Nanobody design against Flavobacterium ferrous iron transport protein A

The target is ferrous iron transport protein A from Flavobacterium, or possibly one domain of it.

Target sequence: MSEYNASILKKGQSAQITDINIDEIPLKLIEMGCLPGNDIELIQIAPMGDPLFFNVNDSKVAIRKKTASAIYINQESIK

Starting nanobody, the binder: QVQLQESGGGLVQAGGSLRLSCAVSGIIFSLSMLYWYRQAPGKQRELVAIISRSGSTLYADSAKGRFTISRDNTKNTVYLQMDNLKPEDTAVYYCNAQYNLVRYWGQGTQVTVSS

Co-folded model of the target and the binder:
């Protein structure tokens, strides 16, 4: 299991999702496109550092850091 | 080449049950995430159920309590048990497998629930 996940992205970075922990991610995020093979981009961090605002499949979504840690990414795809 | 073949669809009266099967070849089934989707006429394809490589499951609200996804890694087959079927469950049901970041789709099987 990769230790690289969406919570480690910096503002403006994107990466390809490789896996998700469906025990820790709500179905709503999967329906919005948090699925292996799709890109996820960190747009902004809330002033208190949580939640994180992502762009996934042309949808903007606020995801708490703990939940973002269940969305695994390919480290080599970070750009 | 990867093949996903759905079966088990058909015509059933409301309140009835169907079990869909999807036989998968050409990928390592035990390393795949498996999904069931459906698409009703004039509607967008929607997710019904997910089963992870470890067997954890997740269901759409429309399916909770009535549908059960399961997998048999010895038969390379994922199942959708559909109980207490309603006319609004009428749709083409699609099997989908995710392996090595690639998603593979079956051709679909028709489920028709009459009132």
């Amino acid at each position: 299991m990769s230790e690289y996940n969406a919570s480690i992205l910096k503002k403006g970075q994107s990466a390809q999702i490789t896996d998700i922990n469906i025990d820790e991610i709500p179905l709503k995020l999967i329906e919005m496109g948090c699925l292996p093979g799709n890109d996820i981009e960190l747009i902004q961090i809330a002033p208190m550092g949580d939640p994180l605002f992502f762009n996934v499949n042309d949808s903007k979504v606020a995801i708490r850091k703990k939940t973002a840690s269940a969305i695994y990414i390919n480290q080599e795809s970070i750009k | 080449q990867v093949q996903l073949q759905e079966s088990g669809g058909g015509l059933v009266q409301a309140g009835g049950s169907l079990r869909l099967s999807c036989a998968v070849s050409g990928i390592i089934f035990s390393l795949s995430m498996l999904y069931w989707y459906r698409q009703a006429p004039g509607k967008q394809r929607e997710l019904v159920a997910i089963i992870s490589r470890s067997g954890s499951t997740l269901y759409a609200d429309s399916a909770k309590g009535r549908f059960t996804i399961s997998r048999d890694n010895t038969k390379n087959t994922v199942y959708l048990q559909m109980d207490n079927l309603k006319p609004e469950d009428t749709a083409v049901y699609y099997c989908n497998a995710q392996y090595n970041l690639v998603r593979y789709w079956g051709q679909g099987t028709q489920v028709t629930v009459s009132s």

The target site comprises strand residues Q16 to I20, G37 and N38, helical residues I22, D23, L27, I30 and E31, and loop residues N21, I25, L35 and P36. Numbering runs sequentially along each chain and follows no antibody scheme. Every structure and binding outcome here is computed, not measured.

At the start, the binder's CDR1 touches target I20 and L35, its CDR2 spans target D19, I22, D23, L27 and I30, and its CDR3 reaches target T18 and P36. Framework L47 rests on target L27 and I30. This design is the first lead, and each round modifies the current lead.

Round 1 replaces Y with M at position 59 in CDR2, where the tyrosine only grazes target L27. The variant's predicted binding is on par with that of the current lead, which stays. Methionine is just as distant a neighbor of target L27, so this side chain probably contributes little.

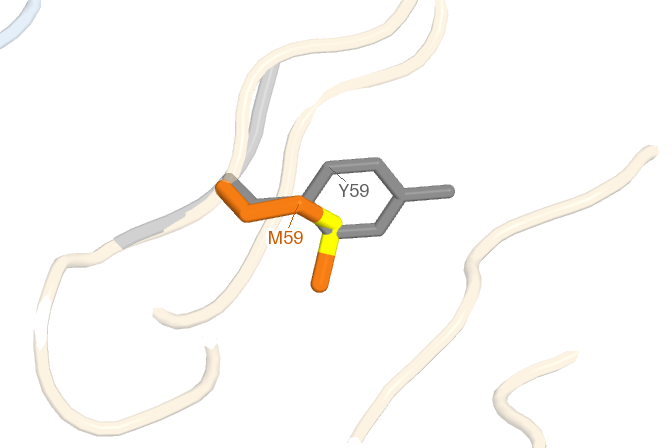
Y to M at binder position 59, with the old side chain gray and the new one orange; target residues, blue in close-ups, are too distant to appear here. Each close-up shows one of several predicted models, with close polar atoms joined by dashes; the description keeps to bonds found in a majority of the models.

Round 2 is L to H at position 101 in CDR3, where leucine lies against target T18. The variant is predicted to bind far less strongly than the current lead and is dropped. No reliable pose emerges, but a polar, rigid ring may be a poor substitute for leucine's nonpolar surface.

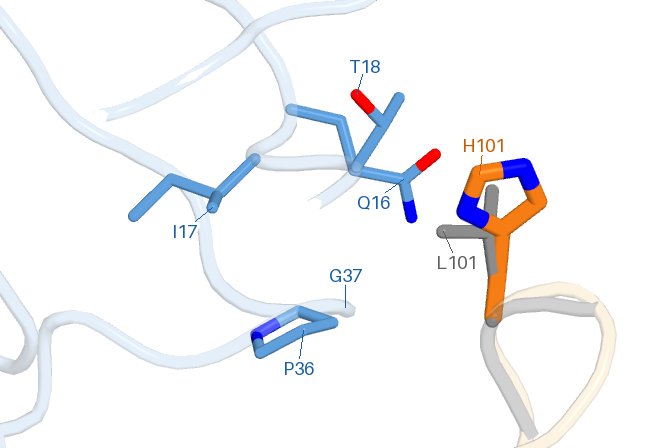
L to H at binder position 101, overlaid on the earlier pose, with target Q16, I17, T18, P36 and G37.

Round 3 takes the same leucine, next to target T18, from L to G at position 101. The computed effect on binding is very unfavorable, and the lead is unchanged. The binder's placement is again uncertain. Glycine removes the side chain and can loosen the loop, either of which could explain the loss.

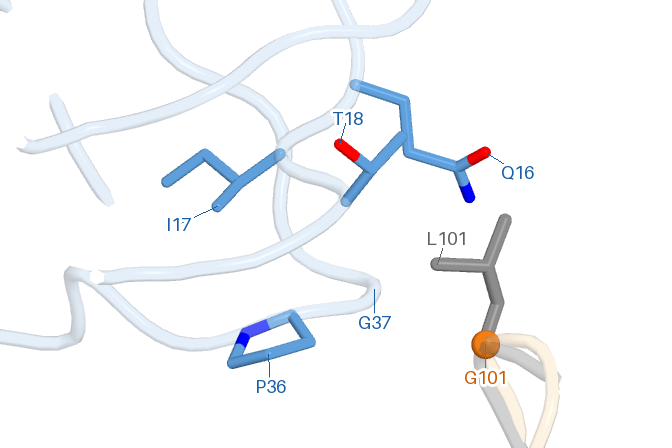
L to G at binder position 101, overlaid on the earlier pose, with target Q16, I17, T18, P36 and G37.

Round 4 is S to F at position 52 in CDR2, where serine touches target I22. Predicted binding is far weaker than that of the current lead, so serine stays. The complex cannot be modelled with confidence. Although phenylalanine is hydrophobic like the target's isoleucine, its ring may be too large for this space.

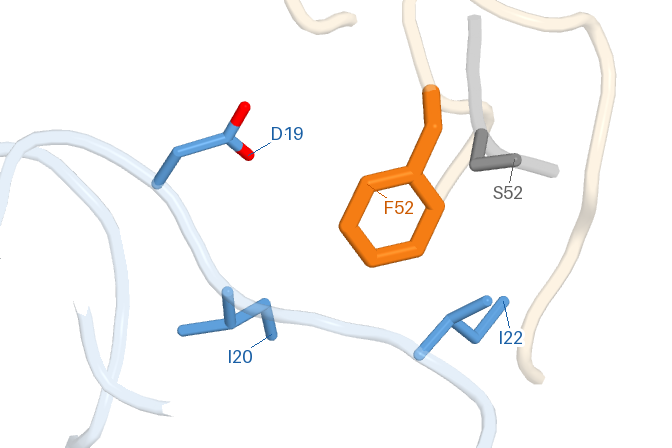
S to F at binder position 52, with target D19, I20 and I22.

Round 5 is Y to F at position 59, the tyrosine on the fringe of target L27. The variant is expected to bind about as strongly as the current lead and is not adopted. Phenylalanine stays peripheral, while binder L101 picks up target P36. The tyrosine hydroxyl appears dispensable.

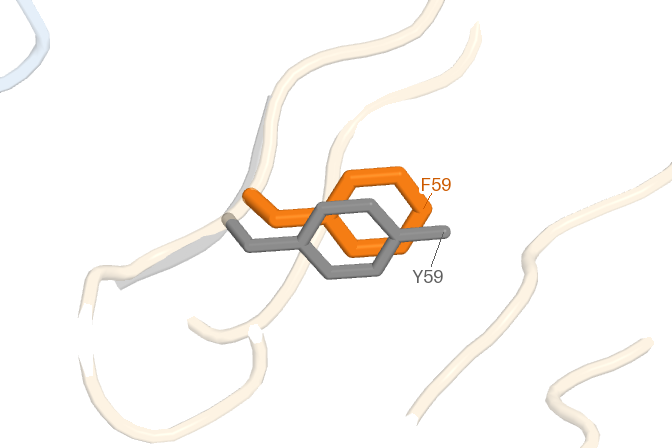
Y to F at binder position 59, with no target residue near enough to draw.

Round 6 is I to S at position 50 in CDR2, where isoleucine packs against target I30. The modelled effect on binding is strongly unfavorable, and isoleucine is retained. There is no dependable pose to inspect, but a small polar serine would likely leave the target's hydrophobic helix face poorly covered.

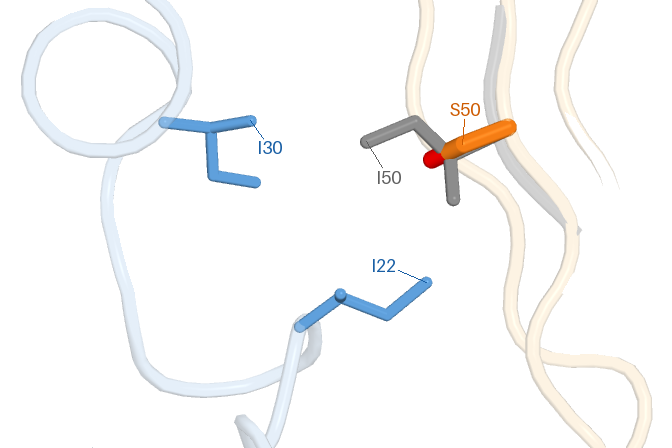
I to S at binder position 50, overlaid on the earlier pose, with target I22 and I30.

Round 7 is L to K at position 58 in CDR2, where leucine contacts target I22 and L27. Predicted binding is stronger than that of the current lead, and this variant takes over. Lysine keeps those contacts and hydrogen bonds to the backbone of target I22 and I25, while binder L47 gains target E31. Its hydrocarbon stem can evidently stand in for leucine, and the amine's bonds may help in this setting.

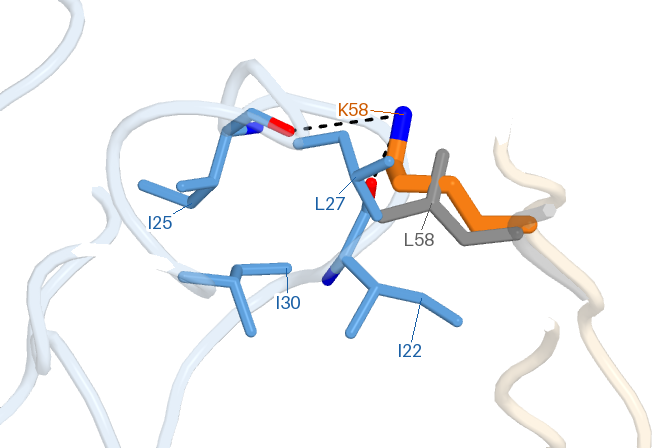
L to K at binder position 58, with target I22, I25, L27 and I30.

Round 8 combines Y to L at position 35 in CDR1 with K to I at position 58. The tyrosine rests on target L35, and the lysine bonds to the backbone of target I22 and I25 while touching I22 and L27. The variant is predicted to bind much less strongly than the current lead, and both replacements are discarded. No trustworthy pose results. Isoleucine lacks the amine and branches close to the backbone, which might disturb the fit, but this round cannot separate the two replacements.

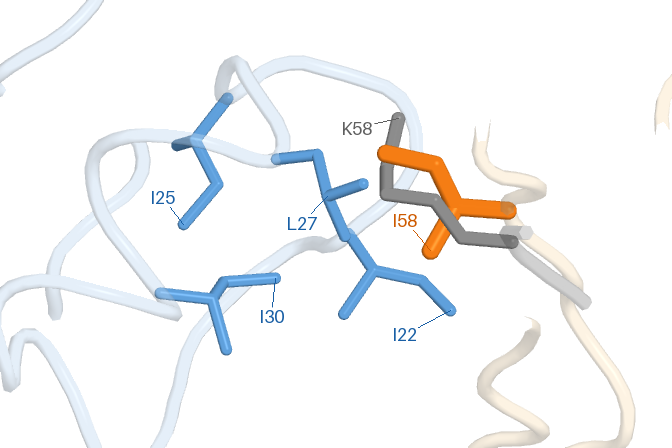
K to I at binder position 58, with target I22, I25, L27 and I30.

Round 9 is Q to V at position 98 in CDR3, where glutamine sits against target P36. The computed effect on binding is unfavorable, so glutamine remains. Valine still touches the proline and binder K58 gains target I30, but binder L47 loses target E31 and binder S56 loses its hydrogen bond to target D23. A nonpolar side chain here may seat the binder slightly differently.

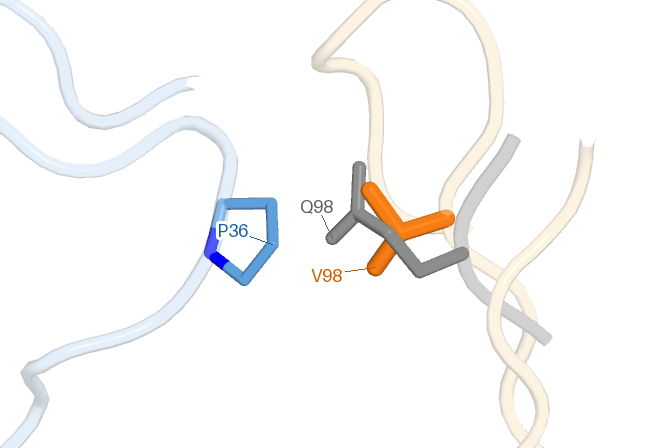
Q to V at binder position 98, with target P36.

Round 10 is S to D at position 52, the serine beside target I22. Predicted binding is stronger than that of the current lead, and D52 is carried forward. Aspartate keeps the contact with target I22, while the hydrogen bond from binder S56 to target D23 disappears. These contacts do not explain the gain.

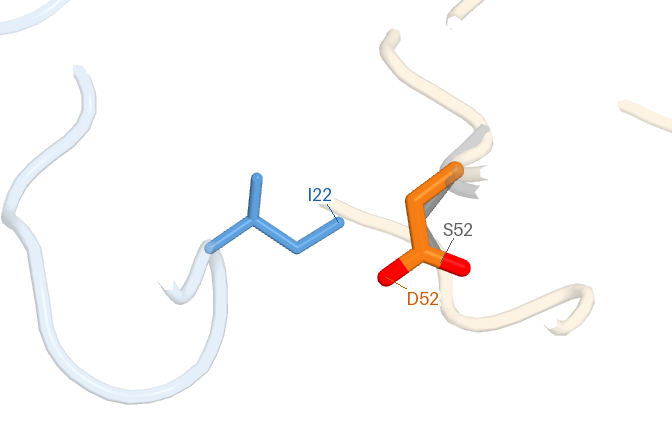
S to D at binder position 52, with target I22.

Round 11 is Q to L at position 98, again replacing the glutamine on target P36. The variant is expected to bind less strongly than the current lead and is set aside. As with valine, the proline contact survives, binder K58 gains target I30, and binder L47 loses target E31. Two differently shaped hydrocarbons give the same result, suggesting that the amide matters.

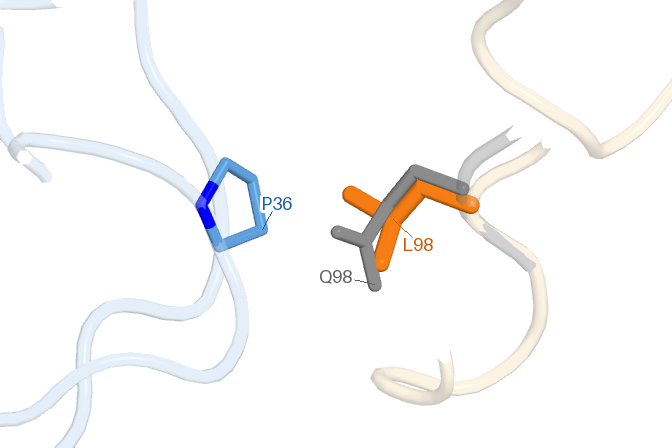
Q to L at binder position 98, with target P36.

Round 12 is L to N at position 101, where leucine now touches target T18, P36 and G37. The modelled effect on binding is severely unfavorable, and leucine stays. The pose is unresolved. Asparagine is close to leucine in size but polar, so together with histidine and glycine it points to a need for nonpolar bulk.

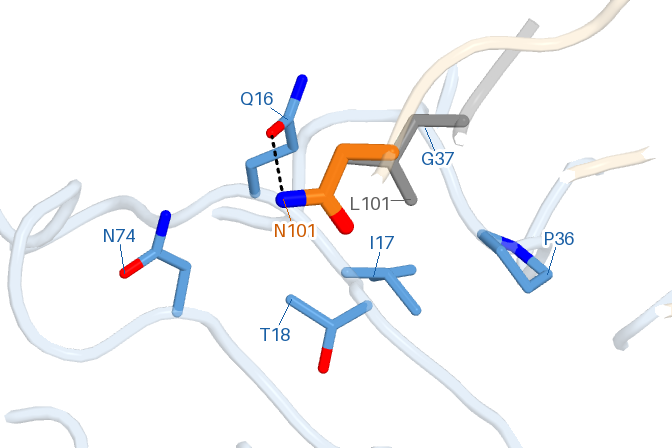
L to N at binder position 101, with target Q16, I17, T18, P36, G37 and N74.

Round 13 is R to L at position 53 in CDR2, where arginine forms a salt bridge with target D19. Predicted binding is far weaker than that of the current lead, which is kept. The binder finds no convincing placement. Leucine cannot pair with a carboxylate, so the salt bridge is probably an anchor.

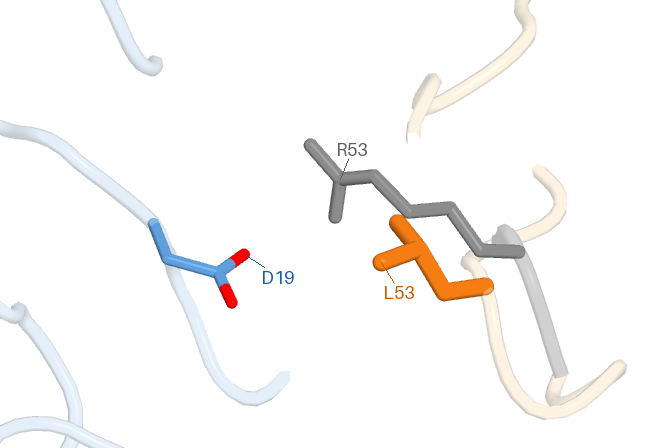
R to L at binder position 53, with target D19.

Round 14 is S to E at position 56 in CDR2, where serine leans on target I22. The variant is predicted to bind less strongly than the current lead and is not kept. Glutamate touches target I22 and D23, bringing its negative charge close to the aspartate's. Repulsion is the likely cost.

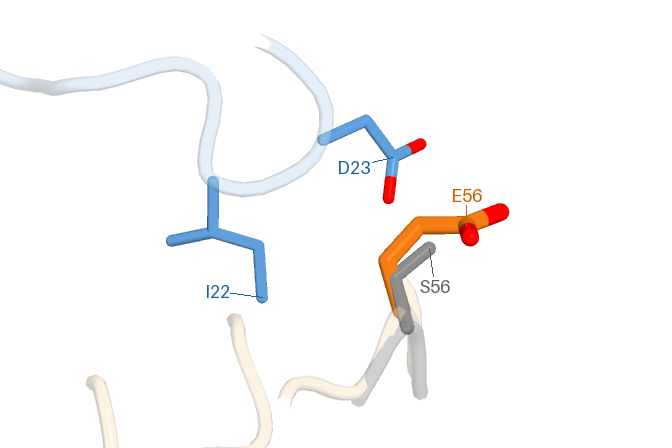
S to E at binder position 56, with target I22 and D23.

Round 15 is R to Q at position 103 in CDR3, where arginine just brushes target L35. The computed effect on binding is favorable, and the variant becomes the current lead. Glutamine makes only glancing contact with target L35 and P36. Removing a charge near these nonpolar residues might help, but the contacts offer no clear explanation.

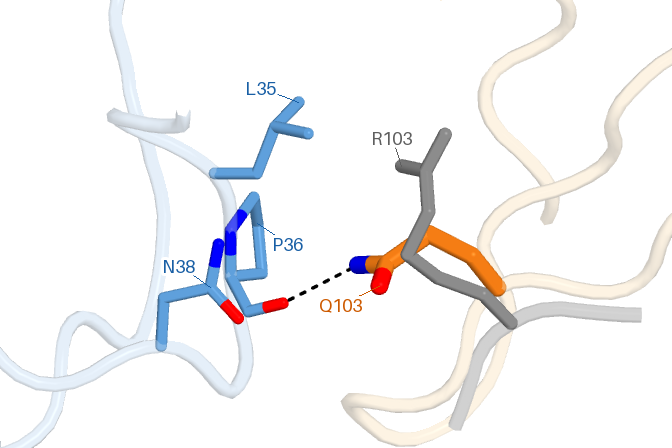
R to Q at binder position 103, with target L35, P36 and N38.

Round 16 is Q to N at position 98, the glutamine against target P36. Predicted binding is stronger than that of the current lead, so N98 is adopted. Asparagine keeps the contact and hydrogen bonds to the proline's backbone, and binder M33 also reaches target P36. The shorter side chain seems to place its amide well for this bond, which valine and leucine cannot make.

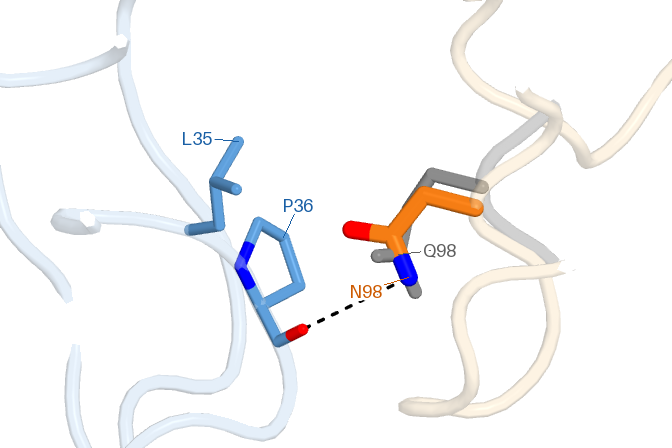
Q to N at binder position 98, with target L35 and P36.

Round 17 is K to L at position 58, where lysine touches target I22 and L27 and bonds to the backbone of I22 and I25. The variant is expected to bind about as strongly as the current lead, and lysine stays. Leucine preserves the packing without the hydrogen bonds. Lysine's earlier advantage therefore seems to depend on the surrounding sequence.

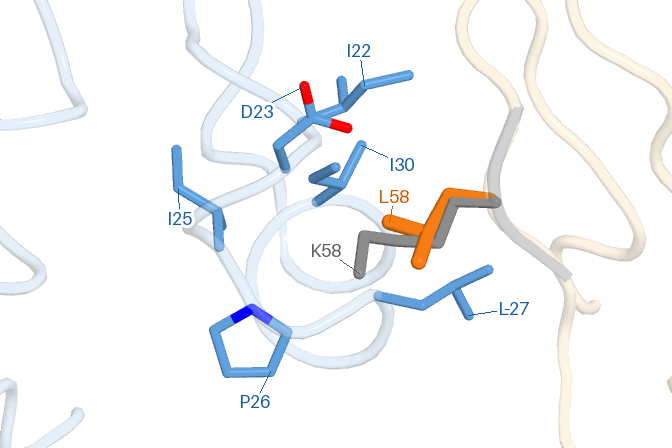
K to L at binder position 58, with target I22, D23, I25, P26, L27 and I30.

Round 18 pairs Y to L at position 35 with S to R at position 56. The tyrosine contacts target L35 and the serine target I22. The modelled effect on binding is favorable, and both replacements enter the lead. The new leucine still meets target L35. Arginine lies along target I22, hydrogen bonds to N21 and forms a salt bridge with D23, while binder K58 loses its bond to target I25. The charge pairing fits glutamate's poorer result here, but neither replacement is tested alone, so neither can take the credit. Leucine at position 35 is at least tolerated, which casts suspicion on the isoleucine of round 8.

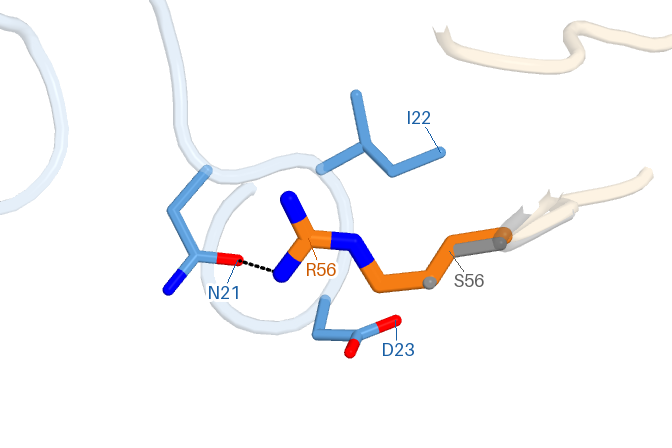
S to R at binder position 56, with target N21, I22 and D23.

This variant is the best overall, with a confidently modelled interface and predicted binding far stronger than at the start. It carries L35, D52, R56, K58, N98 and Q103.

Final nanobody: QVQLQESGGGLVQAGGSLRLSCAVSGIIFSLSMLLWYRQAPGKQRELVAIIDRSGRTKYADSAKGRFTISRDNTKNTVYLQMDNLKPEDTAVYYCNANYNLVQYWGQGTQVTVSS

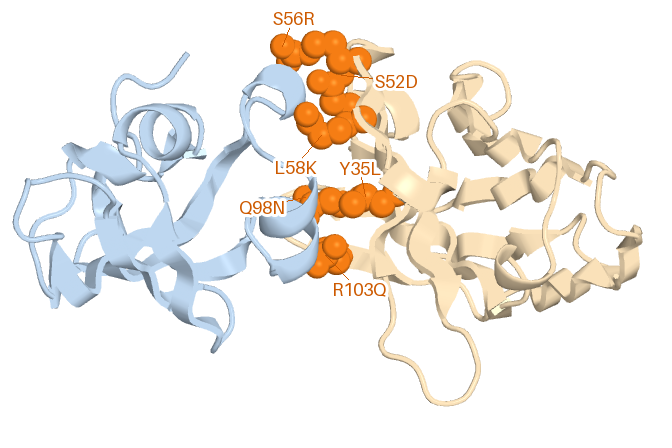
The final complex, with the target pale blue, the binder pale orange and side chains that differ from the start as orange spheres.

The predictions favor a binder that covers this target's hydrophobic surface and pairs with the acids beside it. Binder I50 and the stem of K58, supported by the untested L47, cover target I22, L27 and I30, and leucine can also serve at position 58. Binder L101 supplies nonpolar bulk against target P36 and G37, while binder M33 and L35 meet target I20 and L35. Arginine is favored at position 53 opposite target D19, and probably at position 56 opposite target D23. Position 98 prefers a short amide that reaches the backbone of target P36. Aspartate at position 52 and glutamine at position 103 are favored for less clear reasons, and position 59 tolerates the replacements tried.

The predictions argue against polar residues or glycine at position 101, serine at 50, a bulky ring at 52, losing the positive charge at 53, an acid at 56, nonpolar side chains at 98 and, tentatively, isoleucine at 58.